The target is a phage repressor protein, possibly a single domain of it. The site covered by the helical minibinder studied here spans strands, neighbouring loops and a short helix.

Target sequence: MRNYKLEKLQNGEIFVTSEKGNSMTPLIKSGQKHKLAPVKWEYCNKKDIVYCKVKGNFYTHLVKAKNDDKGLLIGNNKGGTNGWTKQVYGRVIEVL

Starting binder: MKIIDEIEEFLKEFDYEKKEYSKEEKKEKLKFLDKLLKKTKDKEIRFHIAMLIAAVYIQLTKKQMKDLRSPGKIKKLREIEER

Computed backbone of the complex, before any changes:
Amino acid sequence: MRNYKLEKLQNGEIFVTSEKGNSMTPLIKSGQKHKLAPVKWEYCNKKDIVYCKVKGNFYTHLVKAKNDDKGLLIGNNKGGTNGWTKQVYGRVIEVL
Amino acid sequence: MKIIDEIEEFLKEFDYEKKEYSKEEKKEKLKFLDKLLKKTKDKEIRFHIAMLIAAVYIQLTKKQMKDLRSPGKIKKLREIEER
């Protein structure tokens, strides 16, 4: 199965997308369009919303913390955490 | 005009310490950068342009902007463009 978001981001593309789910409300509502831009984890900061891979799963979630050795601590907007990762591919730059 | 020359021109005029550009100012900056992004297939140059586009939408830290503007990074991009 192709991951079109990942392919576009790795090709340097900025694009509008959406996804279902309430884990990021009210920052991003289910189905709400948002613009993703390519990013390396080093350029991300706390409170950024990033498209990333944590423990084999893809998320569009919040940066909770940053550590030079572990990367970014990723979590939802409901108090849950996914874990640390450096596999960060995109950043939400606009919610439409 | 070469892509890296246009990037440096943008960087001269871009005030990364400004808290907010107007909607019209952002639109003009994004139009310029989008045209520039379409001129190259090189992933590293495209990534750099994408970081500049992100800086128009969201405020990067002073350190992050200094890195994007760095003479070493610009020199590397020129070497890529010229090969």
């Amino acid at each position: 199965m192709r991951n079109y978001k990942l392919e576009k981001l790795q090709n340097g593309e900025i694009f509008v997308t959406s996804e279902k789910g309430n884990s990021m409300t009210p920052l991003i509502k289910s189905g709400q369009k948002h613009k993703l831009a390519p990013v390396k984890w080093e350029y991300c900061n706390k409170k950024d919303i990033v498209y990333c891979k944590v423990k084999g799963n893809f998320y569009t979630h919040l940066v909770k913390a940053k550590n030079d050795d572990k990367g970014l601590l990723i979590g939802n907007n409901k108090g849950g955490t996914n874990g640390w990762t450096k596999q960060v591919y995109g950043r939400v730059i606009e919610v439409l | 005009m070469k892509i890296i020359d246009e990037i440096e021109e943008f960087l001269k005029e871009f005030d990364y310490e400004k808290k907010e550009y107007s909607k019209e100012e952002k639109k003009e900056k994004l139009k310029f950068l989008d045209k520039l992004l379409k001129k190259t297939k090189d992933k590293e140059i495209r990534f750099h342009i994408a970081m500049l586009i992100a800086a128009v939408y969201i405020q990067l830290t002073k350190k992050q902007m200094k890195d994007l503007r760095s003479p070493g990074k610009i020199k590397k991009l020129r070497e890529i463009e010229e090969r």

All structures and outcomes here are computer predictions, with binding judged by how a model scores the interface rather than by measurement. Every swap is in the binder and is made on the best design so far.

## Round 1

Problem: Binder Lys43 grazes target Gln10 and Asn11, Ile58 rests against target Arg91, and Gln64 hydrogen-bonds to target Asn45 and the Tyr43 backbone. What does Lys43Glu + Ile58Val + Gln64Leu do?

Solution: The variant is far inferior by the score, so the starting design stays. No reliable pose emerges. Leucine cannot make glutamine's side-chain hydrogen bonds, a plausible cost, but this round cannot separate the three swaps.

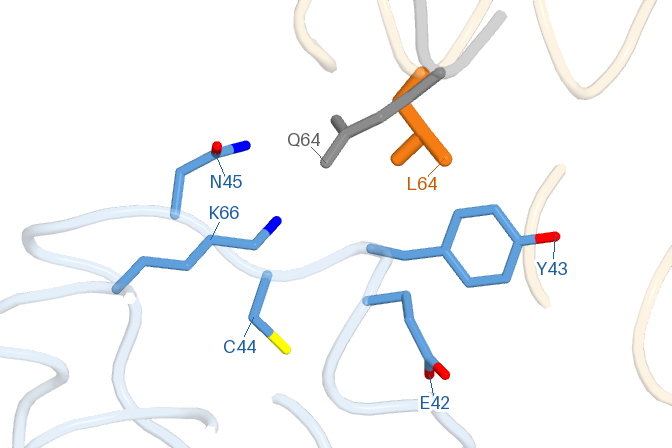
Gln64Leu is shown near target Glu42, Tyr43 and Asn45, with the old side chain gray, the new one orange and target residues blue. The close-ups each come from a single predicted structure, whose polar contacts are dashed; a bond that most other predictions lack is treated as absent in the text.

## Round 2

Problem: Binder Met51, in helix 3, lies against target Val39 and Tyr43. How does Met51Trp fare?

Solution: It is predicted to bind much more weakly and is dropped. The model cannot place the binder with confidence. Perhaps the rigid indole does not fit where flexible methionine did.

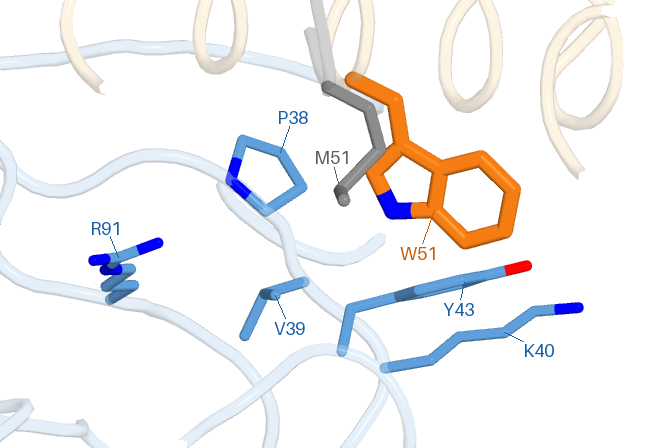
Met51Trp is shown beside target Val39 and Tyr43.

## Round 3

Problem: Binder Tyr21 sits in a loop without lasting target contact. What follows from Tyr21Phe, which removes its hydroxyl?

Solution: The swap is expected to enhance affinity and is carried forward. Phenylalanine also stays off the target, so contacts do not explain the gain.

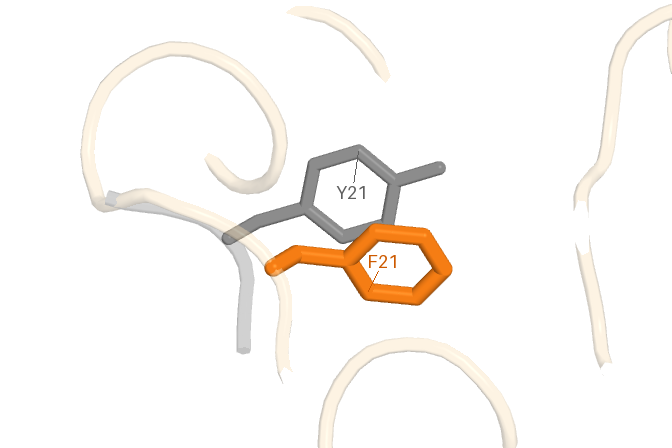
Tyr21Phe is shown with no target residue close enough to draw.

## Round 4

Problem: Binder Ile58, in the loop after helix 3, now touches target Arg91 and Ile93. What is the effect of Ile58Thr?

Solution: The modelled interface improves, and the swap is kept. Thr58 has no steady contact, but binder Gln59 gains hydrogen bonds to target Asn45 and Arg91. Binder Ala50 loses target Ile14, and binder Tyr57 its bond to target Lys35. The smaller, polar residue may let the loop settle more favorably.

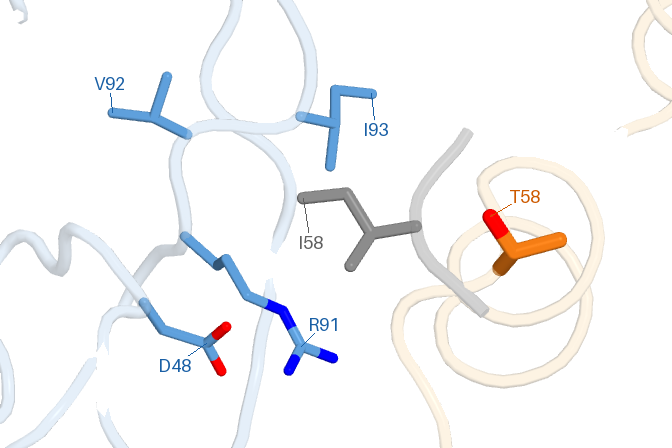
Ile58Thr is shown near target Arg91 and Ile93.

## Round 5

Problem: Binder Ala50 touches target Pro38, Met51 meets target Val39 and Tyr43, and Lys73 brushes that same tyrosine. How does Ala50Phe + Met51Phe + Lys73Trp compare?

Solution: This is expected to be a much weaker binder and is discarded. It has no dependable pose. Three added aromatic side chains may crowd the interface, though none can be blamed individually.

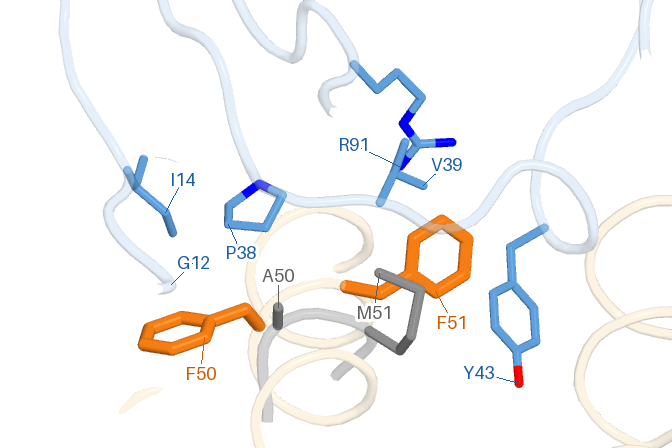
Met51Phe and Ala50Phe are shown near target Pro38, Val39 and Tyr43.

## Round 6

Problem: Binder Gln64, in helix 4, leans on target Tyr43 and hydrogen-bonds to target Asn45 and the backbones of Glu42 and Tyr43. What happens with Gln64Ser?

Solution: The modelled interface deteriorates sharply, so glutamine stays. Serine still touches Tyr43 but makes none of those bonds, probably because it is too short. Binder Gln59 also loses its links to target Asn45 and Arg91.

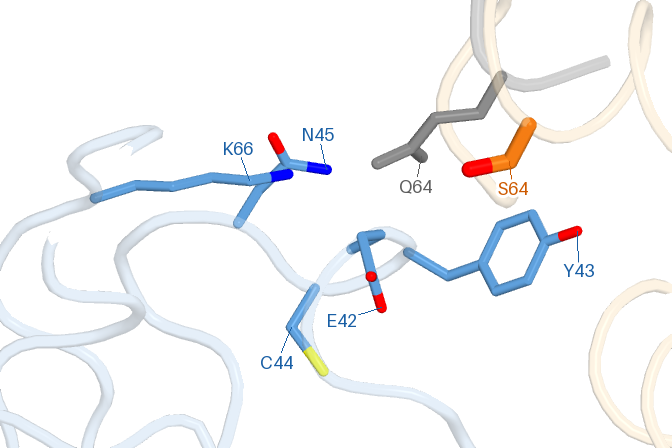
Gln64Ser is shown with target Glu42, Tyr43 and Asn45.

## Round 7

Problem: Binder Glu20 is a loop residue with no persistent target partner. What does Glu20Pro do?

Solution: The variant is superior by the score and becomes the best design so far. Pro20 has no partner either. Proline may stiffen the loop, but the contacts offer no explanation.

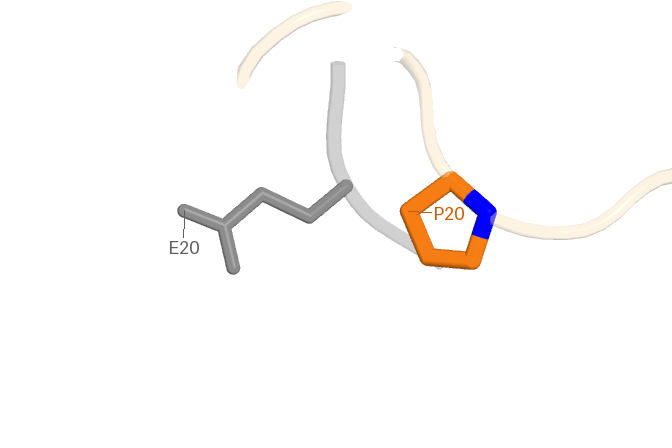
Glu20Pro is shown without any target residue nearby.

## Round 8

Problem: Binder Leu37, in helix 2, sits against target Ile14. How does Leu37Gln fare?

Solution: It is predicted to bind more weakly, and leucine is retained. Gln37 hydrogen-bonds to the backbone of target Gly12, while binder Arg46 loses its hold on that glycine. The swap seems to give up a hydrophobic contact merely to replace an existing bond.

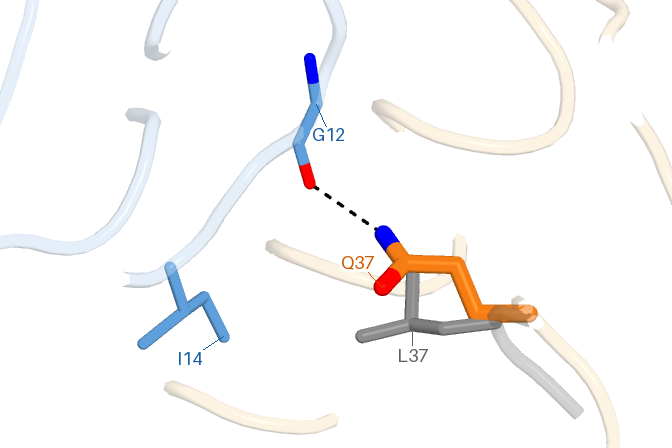
Leu37Gln is shown beside target Gly12 and Ile14.

## Round 9

Problem: Binder Gln59 hydrogen-bonds to target Asn45, Arg91 and Val92 and touches target Ile93, while binder Lys66 and Lys76 have no steady partners. What comes of Gln59Arg + Lys66Glu + Lys76Glu?

Solution: The design is predicted to bind more tightly, and all three swaps are kept. Arg59 retains only its backbone bond to Asn45, and binder Leu68 gains contact with target Tyr43. Altered charge may help, but the contacts explain little and no single swap can take the credit.

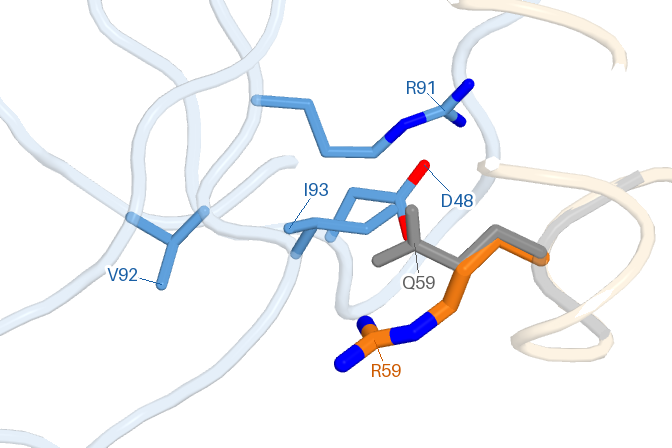
Gln59Arg is shown near target Asp48, Arg91, Val92 and Ile93.

## Round 10

Problem: Binder Lys73, in helix 5, only skims target Tyr43. What is the effect of Lys73Ile?

Solution: Predicted binding is about unchanged, so lysine stays. Ile73 makes no lasting contact, and binder Gln64 and Asp67 lose hydrogen bonds to Tyr43. The position appears peripheral, though it is unclear why those losses cost so little.

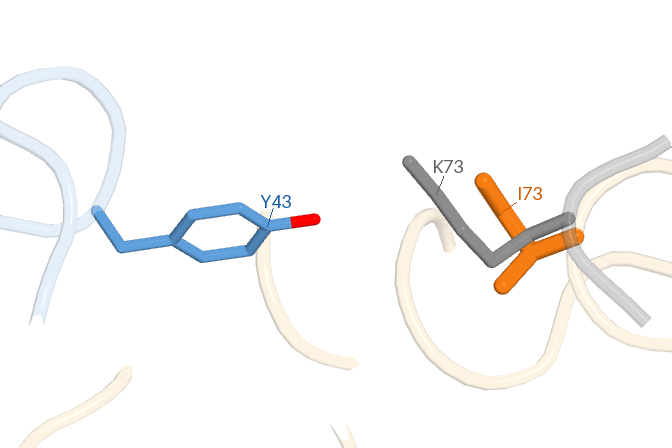
Lys73Ile is shown with target Tyr43.

## Round 11

Problem: Binder Met51 spans target Val39 and Tyr43. How does Met51Ile, also hydrophobic, compare?

Solution: It is expected to reduce affinity greatly and is rejected. Ile51 reaches only Tyr43, binder Leu37 leaves target Ile14, and binder Arg59 loses its bond to target Asn45. Branching close to the backbone may disturb how the helix sits.

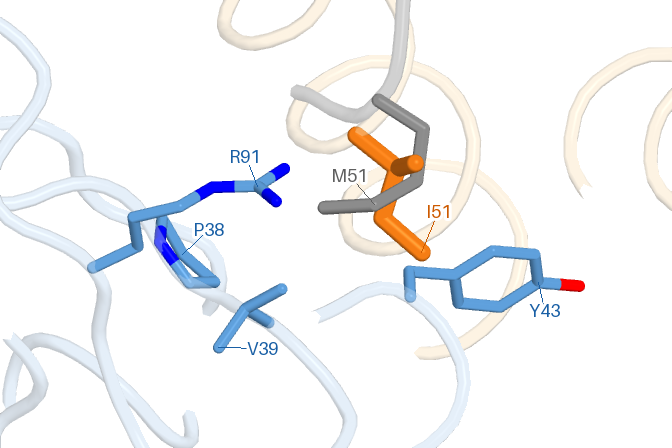
Met51Ile is shown near target Val39 and Tyr43.

## Round 12

Problem: Binder Ile7, in helix 1, has no regular contact with the target. What does Ile7Val do?

Solution: The two designs are about level by the score, and isoleucine remains. Valine likewise stays clear of the target, so trimming one carbon here probably matters little to the interface.

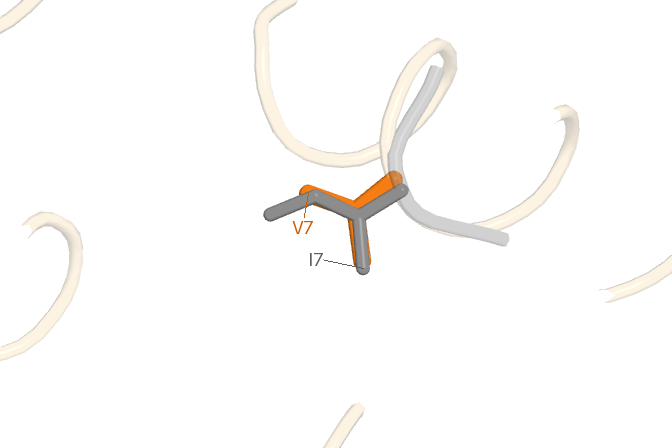
Ile7Val is shown with no target residue in drawing range.

## Round 13

Problem: Binder Lys43, in helix 3, rests on target Asn11. What happens with Lys43Glu alone?

Solution: A much weaker binder is expected, so lysine is kept. Glu43 loses that contact, and the binder's Leu37 and Arg46 no longer lie against target Ile14 and Gly12, respectively. A shorter, negative side chain may unsettle this edge of the site, which could also have contributed in round 1.

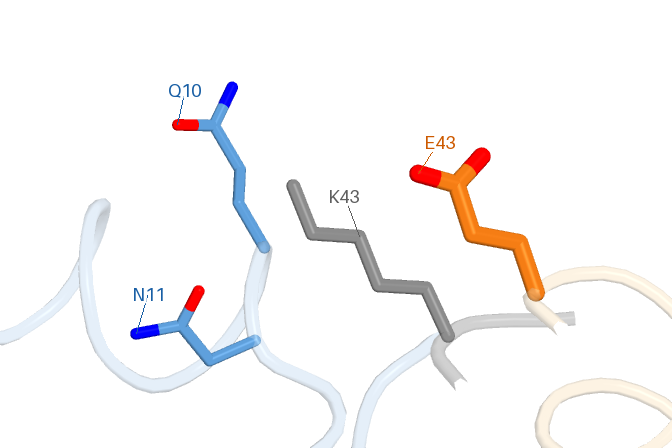
Lys43Glu is shown beside target Gln10 and Asn11.

## Round 14

Problem: Binder Arg46, in helix 3, hydrogen-bonds to the backbones of target Asn11 and Gly12. How does Arg46Tyr fare?

Solution: By the score it is far inferior, and arginine stays. Tyr46 bonds to the backbones of target Leu9 and Gly12 and touches target Pro38, while binder Tyr57 loses its bond to target Glu94. Arginine's positive, flexible tip probably suits the carbonyls at this target helix's end better than a hydroxyl does.

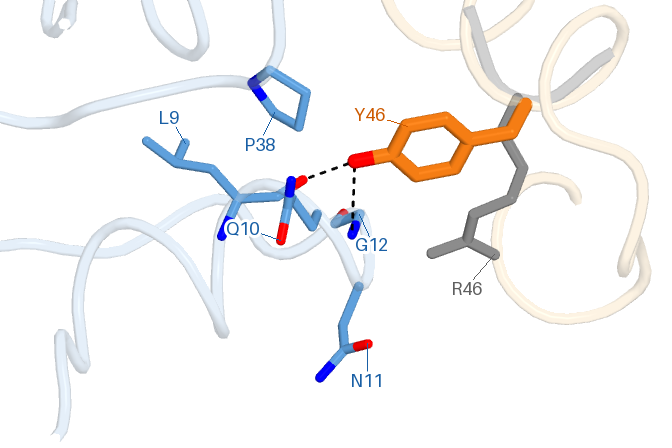
Arg46Tyr is shown near target Leu9, Asn11, Gly12 and Pro38, with the old binder laid onto the new pose.

## Round 15

Problem: Binder Met51 still contacts target Val39 and Tyr43. What follows from Met51Lys, similar in length?

Solution: Binding is predicted to be far weaker, and the swap is dropped. No trustworthy pose is found. Burying a charge against these largely nonpolar side chains, near target Arg91, is a likely penalty.

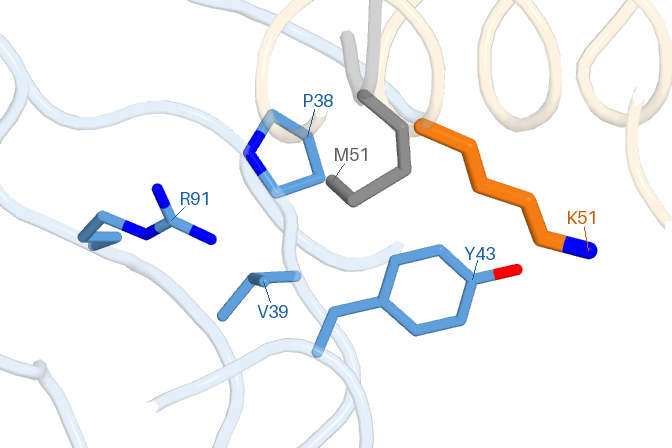
Met51Lys is shown with target Val39, Tyr43 and Arg91.

## Round 16

Problem: Binder Leu68, in helix 4, presses against target Tyr43. What does Leu68Trp do?

Solution: The modelled interface deteriorates markedly, so leucine remains. Trp68 touches and hydrogen-bonds to Tyr43, but the pose shifts. Despite gains elsewhere, binder Leu37, Lys43 and Arg46 lose contacts with target Ile14, Asn11 and Gly12, respectively. The large ring may lever the binder out of position.

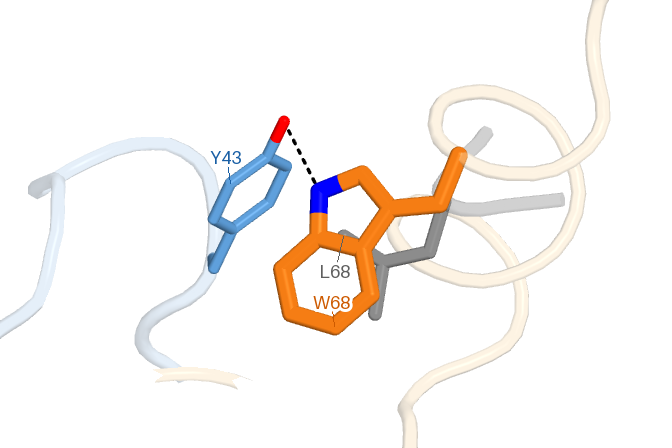
Leu68Trp is shown beside target Tyr43.

## Round 17

Problem: Binder Met51 touches target Val39 and Tyr43, and Leu68 shares that tyrosine. Binder Tyr57 lies on target Ile93 and Glu94, hydrogen-bonding to the latter. How does Met51Ala + Tyr57Glu + Leu68Trp compare?

Solution: The set is expected to reduce affinity severely and is discarded. Its pose is uncertain. Glu57 might repel target Glu94, but Leu68Trp was costly alone and could account for the result.

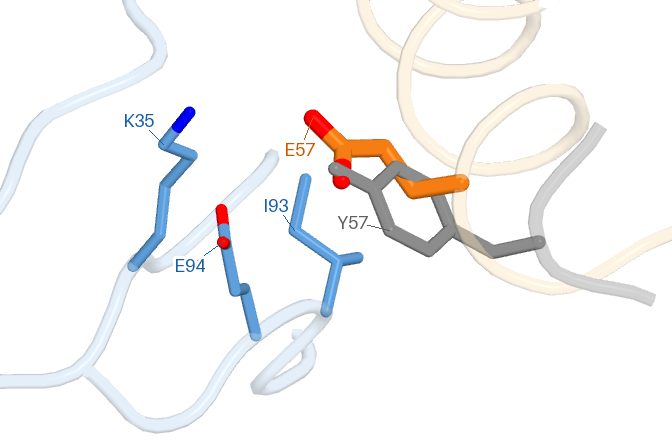
Tyr57Glu is shown near target Lys35, Ile93 and Glu94.

## Round 18

Problem: What happens when Met51Gly removes the binder side chain lying against target Val39 and Tyr43?

Solution: Expected affinity stays about the same, and methionine is retained. Gly51 has no steady contact, binder Arg46 loses its bond to target Gly12, and binder Tyr57 no longer rests on target Glu94. The contacts do not explain this tolerance, but a gap here apparently costs less than an ill-suited side chain.

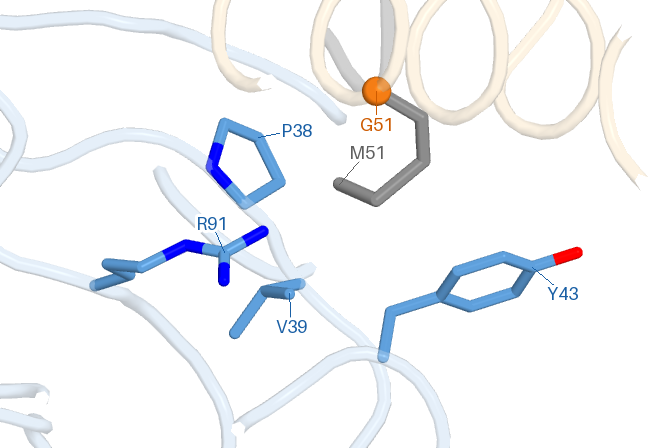
Met51Gly is shown with target Val39 and Tyr43.

## Round 19

Problem: Binder Gln64 bonds to target Asn45 and the backbones of Glu42 and Tyr43. How does Gln64Glu, nearly identical in shape, fare?

Solution: It is predicted to bind far more weakly and is not kept. Glu64 touches Tyr43 but loses the hydrogen bonds, and binder Leu37, Lys43 and Arg46 lose contacts too. Charged glutamate cannot donate to backbone carbonyls. Together with the serine result, this suggests a need for both reach and a donor.

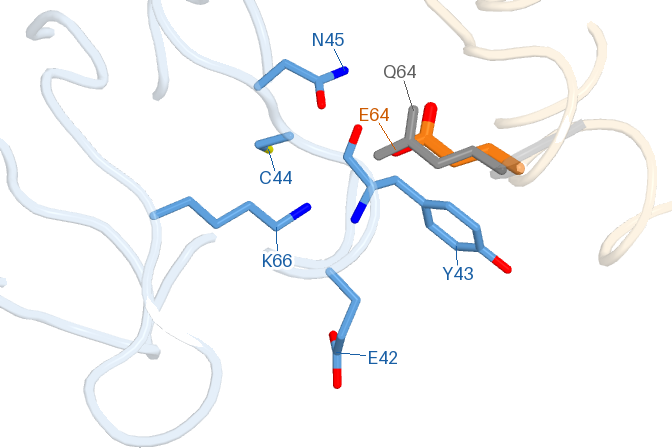
Gln64Glu is shown beside target Glu42, Tyr43 and Asn45.

## What the predictions favor

The best design overall comes from round 9 and is far superior to the start by the score, with a confidently modelled interface. It carries Glu20Pro + Tyr21Phe + Ile58Thr + Gln59Arg + Lys66Glu + Lys76Glu.

Final binder: MKIIDEIEEFLKEFDYEKKPFSKEEKKEKLKFLDKLLKKTKDKEIRFHIAMLIAAVYTRLTKKQMEDLRSPGKIKELREIEER

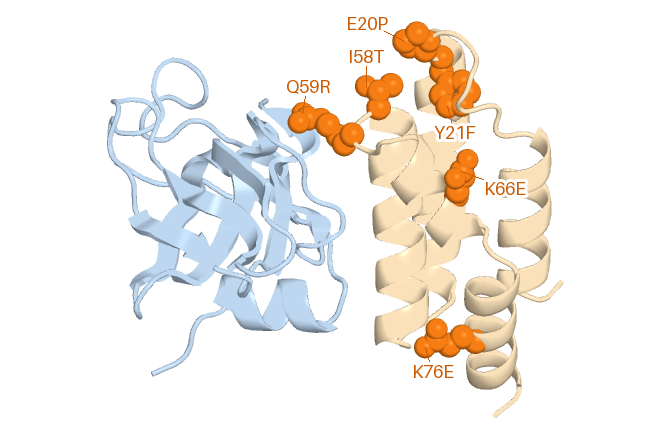
The final complex is shown with the target pale blue, the binder pale orange and side chains that differ from the start as orange spheres.

Around target Asn11, Gly12 and Ile14, the predictions favor a binder with long, positive side chains at 43 and 46 and a hydrophobic leucine at 37. Around target Tyr43, they favor the hydrogen-bonding amide of binder Gln64 and the moderate bulk of binder Leu68, with the binder's Leu60 and Asp67 also meeting that tyrosine.

Binder Phe47 covers target Pro38, Val39 and Lys40, binder Glu44 forms a salt bridge with that lysine, and binder Tyr57 lies on target Ile93 and Glu94, though none was varied alone. In the binder's loops, threonine is preferred to isoleucine at 58, while Pro20 and Phe21 help without steady target contact.

At binder position 51, methionine and glycine fare alike, but tryptophan, isoleucine and lysine are strongly disfavored. The predictions also argue against glutamine at 37, glutamate at 43 or 64, serine at 64, tyrosine at 46 and tryptophan at 68, even where the new side chain offers a hydrogen bond of its own.